# Fitting a helical minibinder to a plasmid stabilization protein

The site on this plasmid stabilization protein from Campylobacterota posed a mixed chemical problem. Acidic and basic side chains lay close together on a helix, beside aromatic and aliphatic groups from strands and loops. A binder had to cover the greasy surfaces while accommodating the charges, since stripping water from an unpartnered polar group is costly.

Target sequence: MKIIESKQFKDELRVIAFYIKKDKLSASLSFVTLLKKKIRDLKDFPYQYKKSIYFDNEEIRDMVYTGYTIVYEVNQEQNTLELLSIFNQNLPDL

Starting minibinder, 91 residues: SAARELLEYLERLEEEGRGRGARRYRRGRSARRRRQYSRLHAYRALNYWSALGLRLPREDLRLLREAYESGDPERYREAFRRMKRHLRRLL

Every structure here was predicted, and every verdict on binding was computed from those models rather than measured. A script made each mutant by editing the best design so far, which also served as its comparison.

## R12E + R23I

Given R12E + R23I, the mutant was expected to fall short of the starting design in binding. In the binder's first helix, R12 had paired with target D11 while lying near the positive K7. Glutamate reversed this, pairing with K7 but facing D11. Binder I23 reached target L84, while neighbouring R24 lost its salt bridges to target E73 and E82, a possible source of the decline.

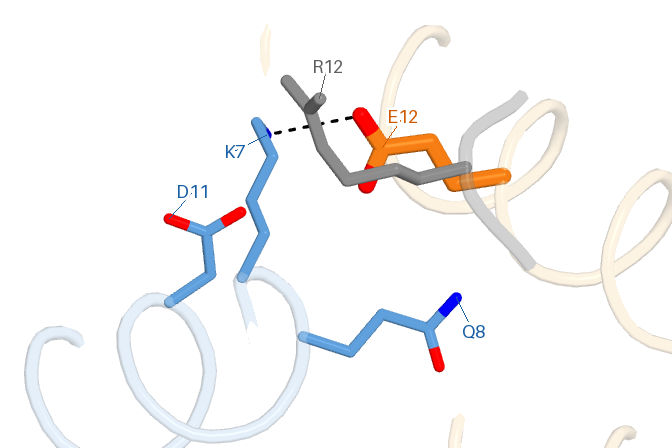
R12E beside target K7, Q8 and D11, with the old side chain gray, the new one orange and target residues blue. These views use one predicted model apiece and draw its polar contacts as dashes; a bond that most other predictions lack is treated as absent in the text.

## Y9F + R27M

Y9F + R27M gave a worse predicted binder. Removing the hydroxyl from binder Y9, in the first helix, cost a hydrogen bond to target E12 and left a nonpolar ring among Q8, D11 and E12, plausibly a poor match. The binder's loop position 27 only grazed the target with either side chain.

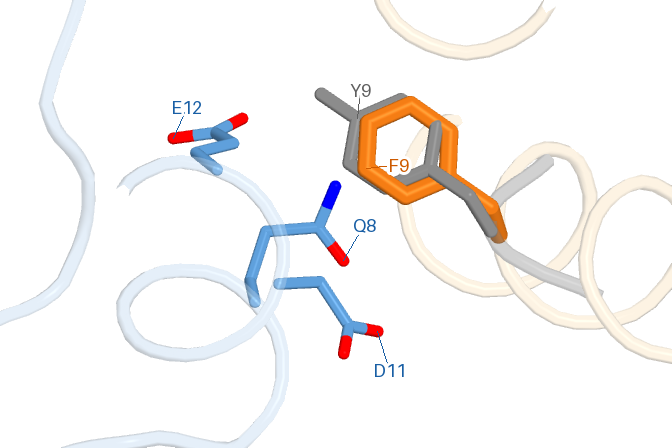
Y9F with target Q8, D11 and E12.

## L13Y + Y43F

With L13Y + Y43F, predicted binding weakened sharply. Binder L13 had only brushed target Q8, whereas Y43, in the second helix, had lain against target F87 and L91 and hydrogen-bonded to the backbone from N88 to L91. The mutant could not be placed reliably, so neither the added bulk nor the missing hydroxyl could be singled out.

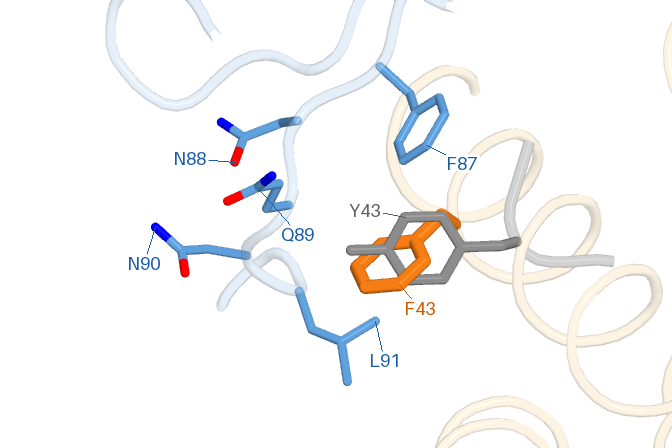
Y43F with target F87, N88, Q89, N90 and L91.

## R24H + Y48F

Given R24H + Y48F, the mutant was expected to bind about as well as the starting design. Binder H24 still touched target F55 and I60 but lacked arginine's salt bridges to E73 and E82, suggesting that these were dispensable. In the second helix, binder F48 covered target D11, E12 and V15 just as tyrosine had.

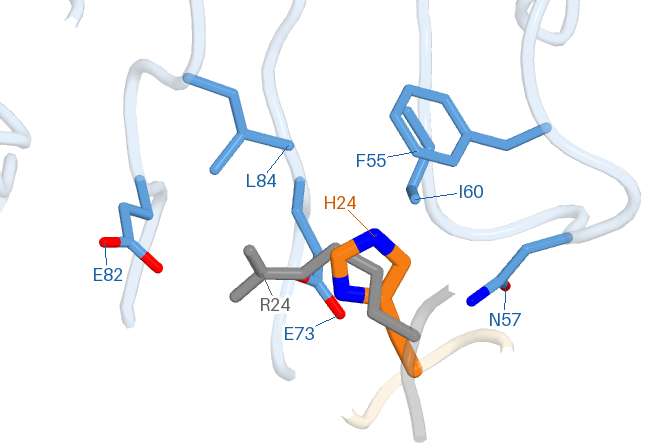
R24H with target F55, N57, I60, E73, E82 and L84.

## Y9L + Y25L + W49L

Y9L + Y25L + W49L produced a far worse binder in the prediction. The binder's Y9 had hydrogen-bonded to target E12, its Y25 had rested on F55, and its W49 had covered P92 and L94. Shrinking these aromatics together may have removed too much surface, though no trustworthy complex emerged to show it.

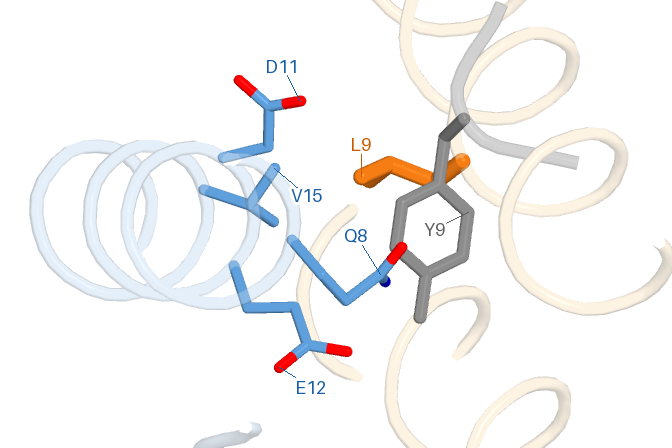
Y9L with target Q8, D11, E12 and V15.

## R12E + W49I + A51L

With R12E + W49I + A51L, predicted binding improved, and this mutant became the best design so far. In the binder's second helix, A51 had reached only target V15; leucine extended to I16 and Y19 as well. Binder I49 kept target L94 but released P92, and binder E12 again paired with target K7. Since R12E had also appeared in a weaker mutant, the added hydrophobic coverage by L51 was an attractive explanation, though an unisolated one.

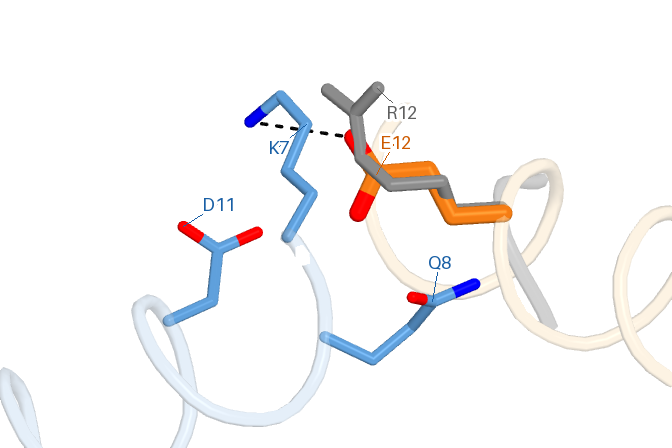
R12E with target K7, Q8 and D11.

## Y43F + Y68V

Given Y43F + Y68V, the mutant was expected to bind less well than the best design so far. Binder F43 stayed against target F87 and L91 but could not hydrogen-bond to the nearby backbone. In the third helix, V68 lost the contact that tyrosine had made with target L91. Either change could have loosened the hold on this loop.

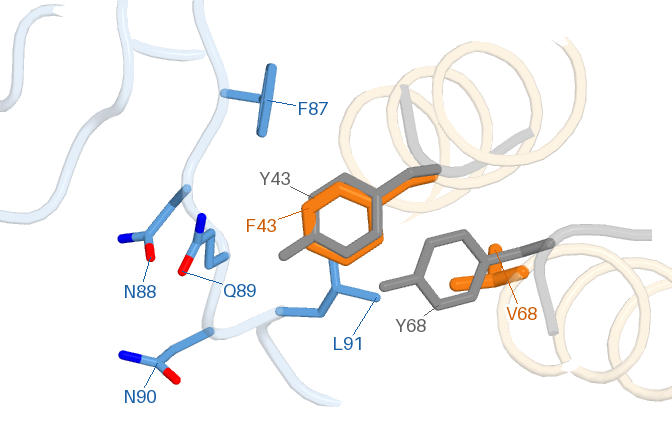
Y43F and Y68V with target F87, N88, Q89, N90 and L91.

## L40F + Y48F

L40F + Y48F yielded a better predicted binder, and both edits were carried forward. Binder L40, in the second helix, had sat among target Y54, F55 and F87. Phenylalanine retained these and also reached the strand residues V71 and S85. Binder F48 kept tyrosine's contacts, so fuller occupation of the aromatic pocket by F40 seemed the likelier cause.

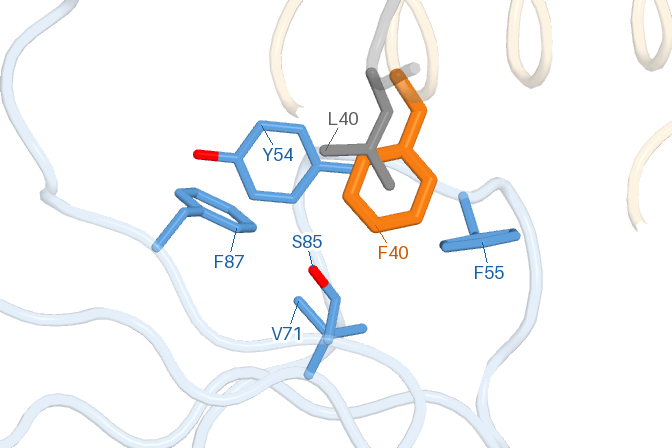
L40F with target Y54, F55, V71, S85 and F87.

## E12L + F40M + F48W

With E12L + F40M + F48W, modelled binding fell steeply. The edits removed the binder's charge partner for target K7, replaced the ring beside target Y54, F55 and F87 with a flexible chain, and enlarged the ring over target V15. No dependable binding arrangement was found, leaving their separate effects unknown.

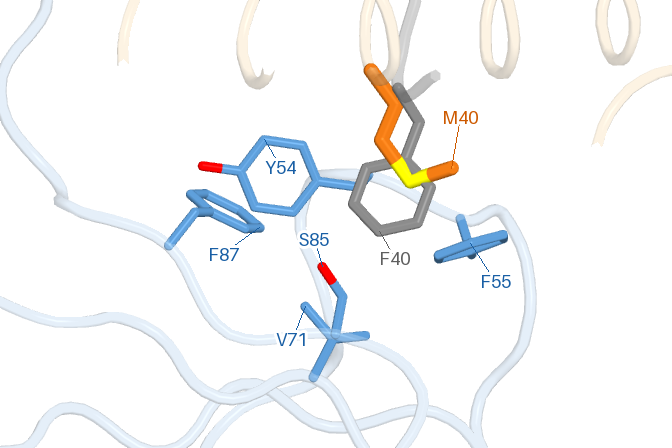
F40M with target Y54, F55, V71, S85 and F87.

## E16N + R33T

Given E16N + R33T, the mutant was expected to roughly equal the best design so far, and it was not kept. Binder position 16 skimmed target Q8 before and after. Binder T33 lost arginine's hydrogen bond to the backbone of target D56, suggesting that this loop contact contributed little.

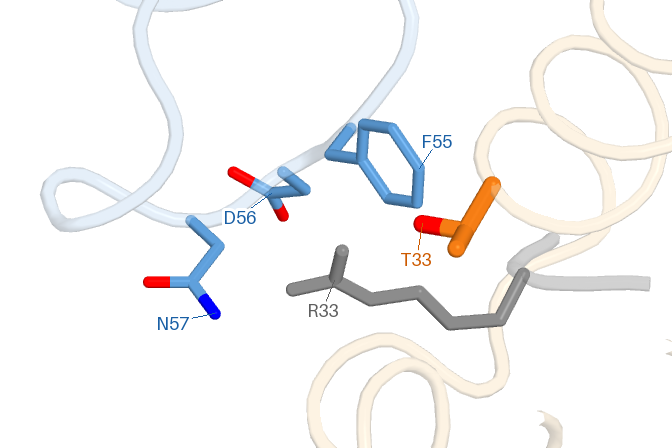
R33T with target F55, D56 and N57.

## R32Y + F48D + L61K

R32Y + F48D + L61K made a much worse predicted binder. Binder R32 had paired with target D56, and L61 had touched target L94. Binder D48 put a negative charge where a ring had covered target D11, E12 and V15. Repulsion there was plausible, but the model offered no credible placement to examine.

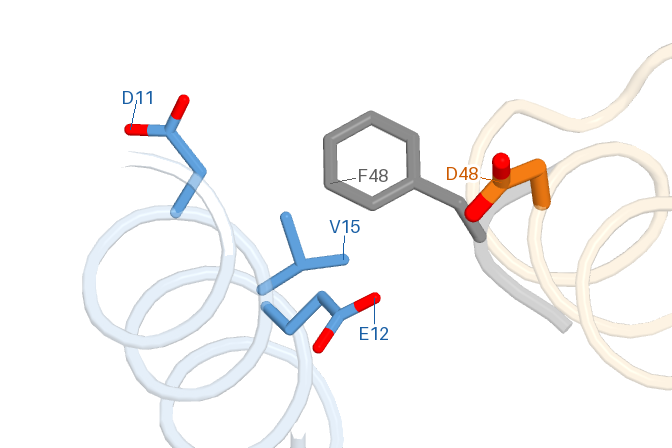
F48D with target D11, E12 and V15.

## Y37F + A45L

With Y37F + A45L, predicted binding held about steady. Neither second-helix position had made a consistent target contact. Binder F37 now met target F55, while L45 still made none. Meanwhile binder F40 lost touch with target V71, so contacts may simply have been redistributed.

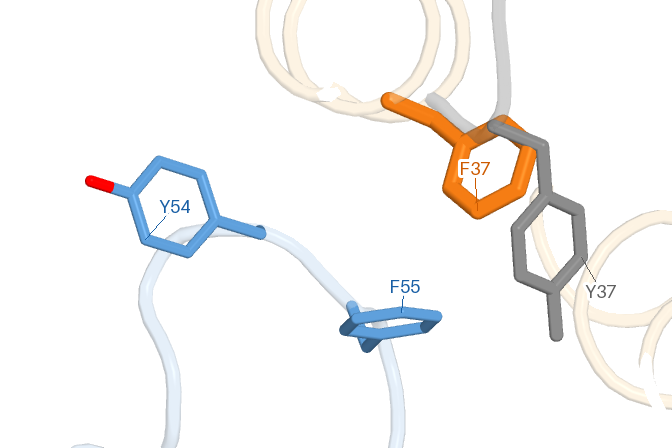
Y37F with target Y54 and F55.

## Y9H + R44V

Given Y9H + R44V, the mutant was expected to bind much like the best design so far. Binder H9 preserved tyrosine's hydrogen bond to target E12. Binder V44 gave up arginine's salt bridge to that glutamate and its hydrogen bonds to target S85 and the L84 backbone, touching F87 instead. Nonpolar contact may have compensated, or those bonds may have barely repaid the cost of shedding water.

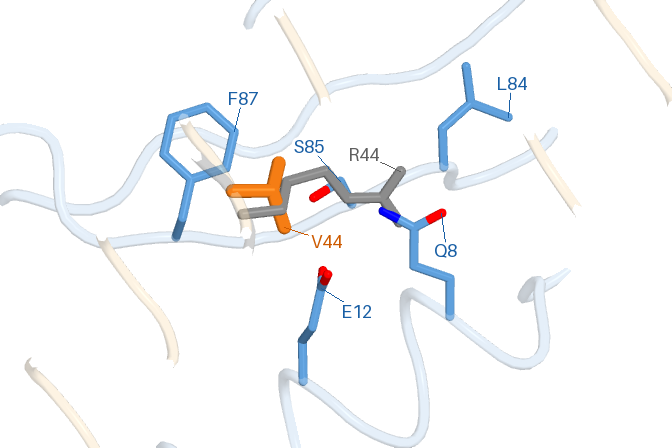
R44V with target Q8, E12, L84, S85 and F87.

## Y37G + L46A + L51I

Y37G + L46A + L51I gave a weaker binder in the calculation. Binder A46 kept target L94 but lost L91, and I51, branched closer to the backbone than leucine, no longer reached target I16. Binder position 37 made no lasting contact either way, although glycine can destabilize a helix. Reduced hydrophobic coverage and a looser helix were both reasonable explanations.

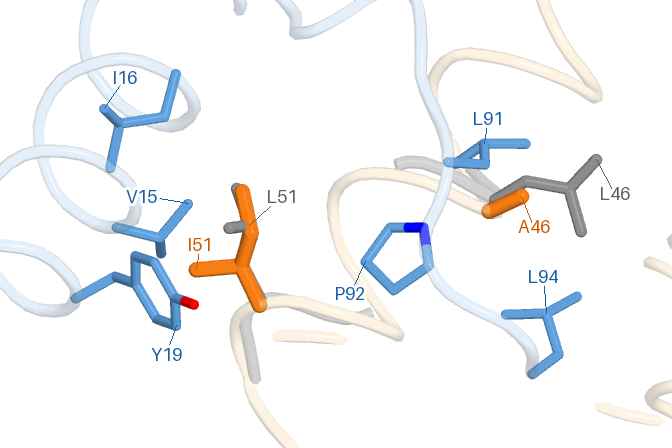
L51I and L46A with target V15, I16, Y19, L91, P92 and L94.

## E12D + R33K + F48Y

With E12D + R33K + F48Y, predicted binding was essentially unchanged. Binder D12 maintained the salt bridge to target K7, K33 paired with target D56, and Y48 kept the ring's contacts while adding a hydrogen bond to target R14. Each edit preserved charge or aromatic character, which probably explained the tolerance.

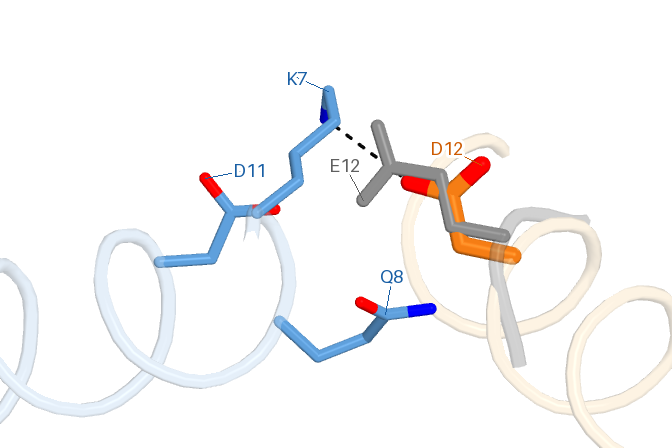
E12D with target K7, Q8 and D11.

## F40M + S50W + R65L

Given F40M + S50W + R65L, the mutant was expected to fall far short of the best design so far. Binder M40 touched target Y54, F55 and F87 but, like the original leucine, missed V71 and S85. Binder W50 traded target L94 for Y19, and position 65 remained marginal. An underfilled pocket fitted the earlier results at position 40, though the bulky tryptophan could also have contributed.

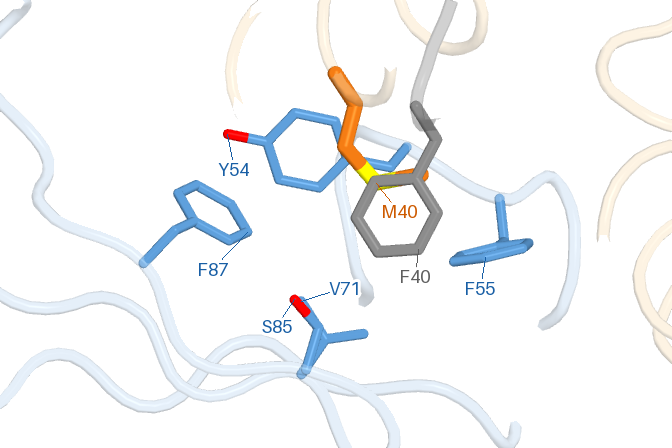
F40M with target Y54, F55, V71, S85 and F87.

## E12Q + Y43F + R44Y

E12Q + Y43F + R44Y produced a far poorer predicted binder. Binder Q12 lost the salt bridge to target K7, F43 lost the bonds to the target's loop backbone, and Y44 lost the pairing with target E12. Binder F40 also parted from target V71 and F87. Because valine had been tolerated at position 44, disturbance by the bulky ring seemed likelier there than a need for arginine.

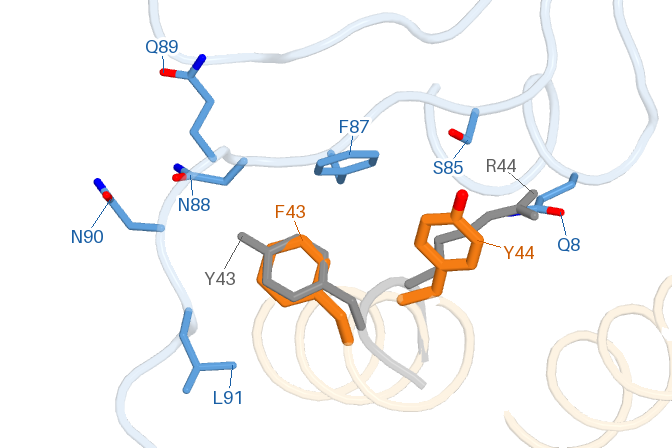
Y43F and R44Y with target Q8, S85, F87, N88, Q89, N90 and L91.

## E5S + Y43E

With E5S + Y43E, modelled binding stayed about level. Binder S5 gave up only faint contacts with target R14 and V15. Binder E43 lost tyrosine's backbone hydrogen bonds but kept target F87 and bonded to Y54. The original bonds therefore appeared replaceable, despite the poor showing of mutants carrying Y43F.

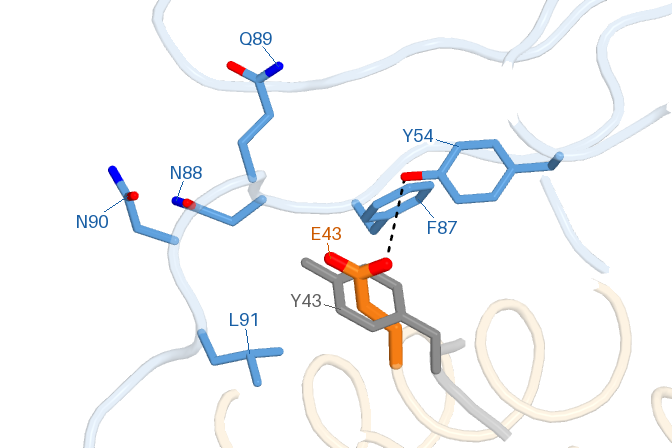
Y43E with target Y54, F87, N88, Q89, N90 and L91.

## Q36R + Y43I

Given Q36R + Y43I, the mutant was expected to surpass the best design so far, and it was kept. Binder R36 lay against target Y54, as glutamine had. Binder I43 relinquished the backbone hydrogen bonds but retained target F87 and L91 and added Y54. Both glutamate and isoleucine reached Y54, whereas phenylalanine had not, which might explain their better showing. A contribution from R36 could not be excluded.

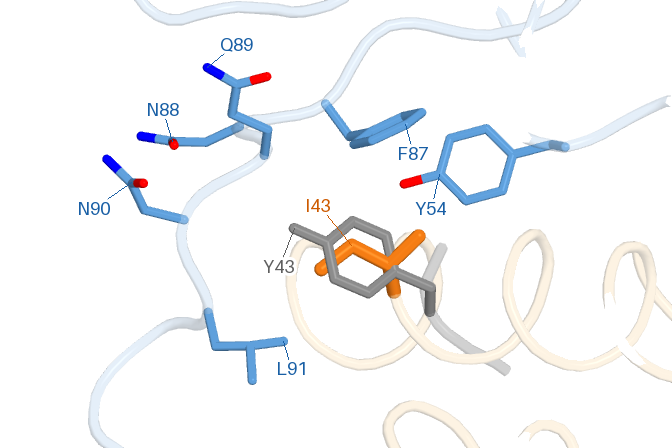
Y43I with target Y54, F87, N88, Q89, N90 and L91.

## The resulting design and what the target favors

The best design overall carried R12E + Q36R + L40F + Y43I + Y48F + W49I + A51L. It was predicted to bind far better than the start, with a confidently modelled interface.

Final sequence: SAARELLEYLEELEEEGRGRGARRYRRGRSARRRRRYSRFHAIRALNFISLLGLRLPREDLRLLREAYESGDPERYREAFRRMKRHLRRLL

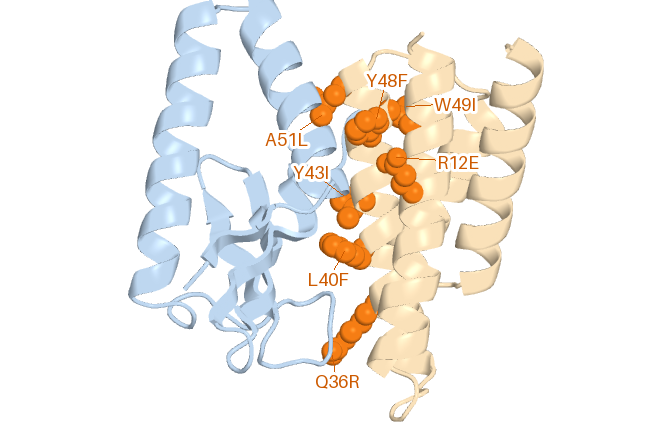
The whole final complex, with the target pale blue, the binder pale orange and side chains that differ from the start shown as orange spheres.

The predictions favored an interface carried by the binder's second helix, although edits always came in groups and individual preferences remained inferences. They pointed to phenylalanine at position 40, among target Y54, F55, V71, S85 and F87, and isoleucine at 43, spanning Y54, F87 and L91. Position 48 suited phenylalanine or tyrosine over target V15, and 51 suited leucine, reaching I16 and Y19. Binder L46, I49 and S50 covered the target's loop at P92 and L94.

Along the first helix, the predictions favored a hydrogen-bonding ring at position 9 for target E12 and accepted either acidic residue at 12 beside target K7. The arginine contacts from binder positions 24, 33 and 44 appeared replaceable.

The changes to avoid, all seen only in mutants with weaker predicted binding, included methionine at binder position 40, phenylalanine at 43, tyrosine at 44, aspartate or tryptophan at 48, a nonpolar residue at 9 and an uncharged one at 12. Overall, the models favored well-fitted hydrophobic side chains along the second helix, bordered by compatible polar groups.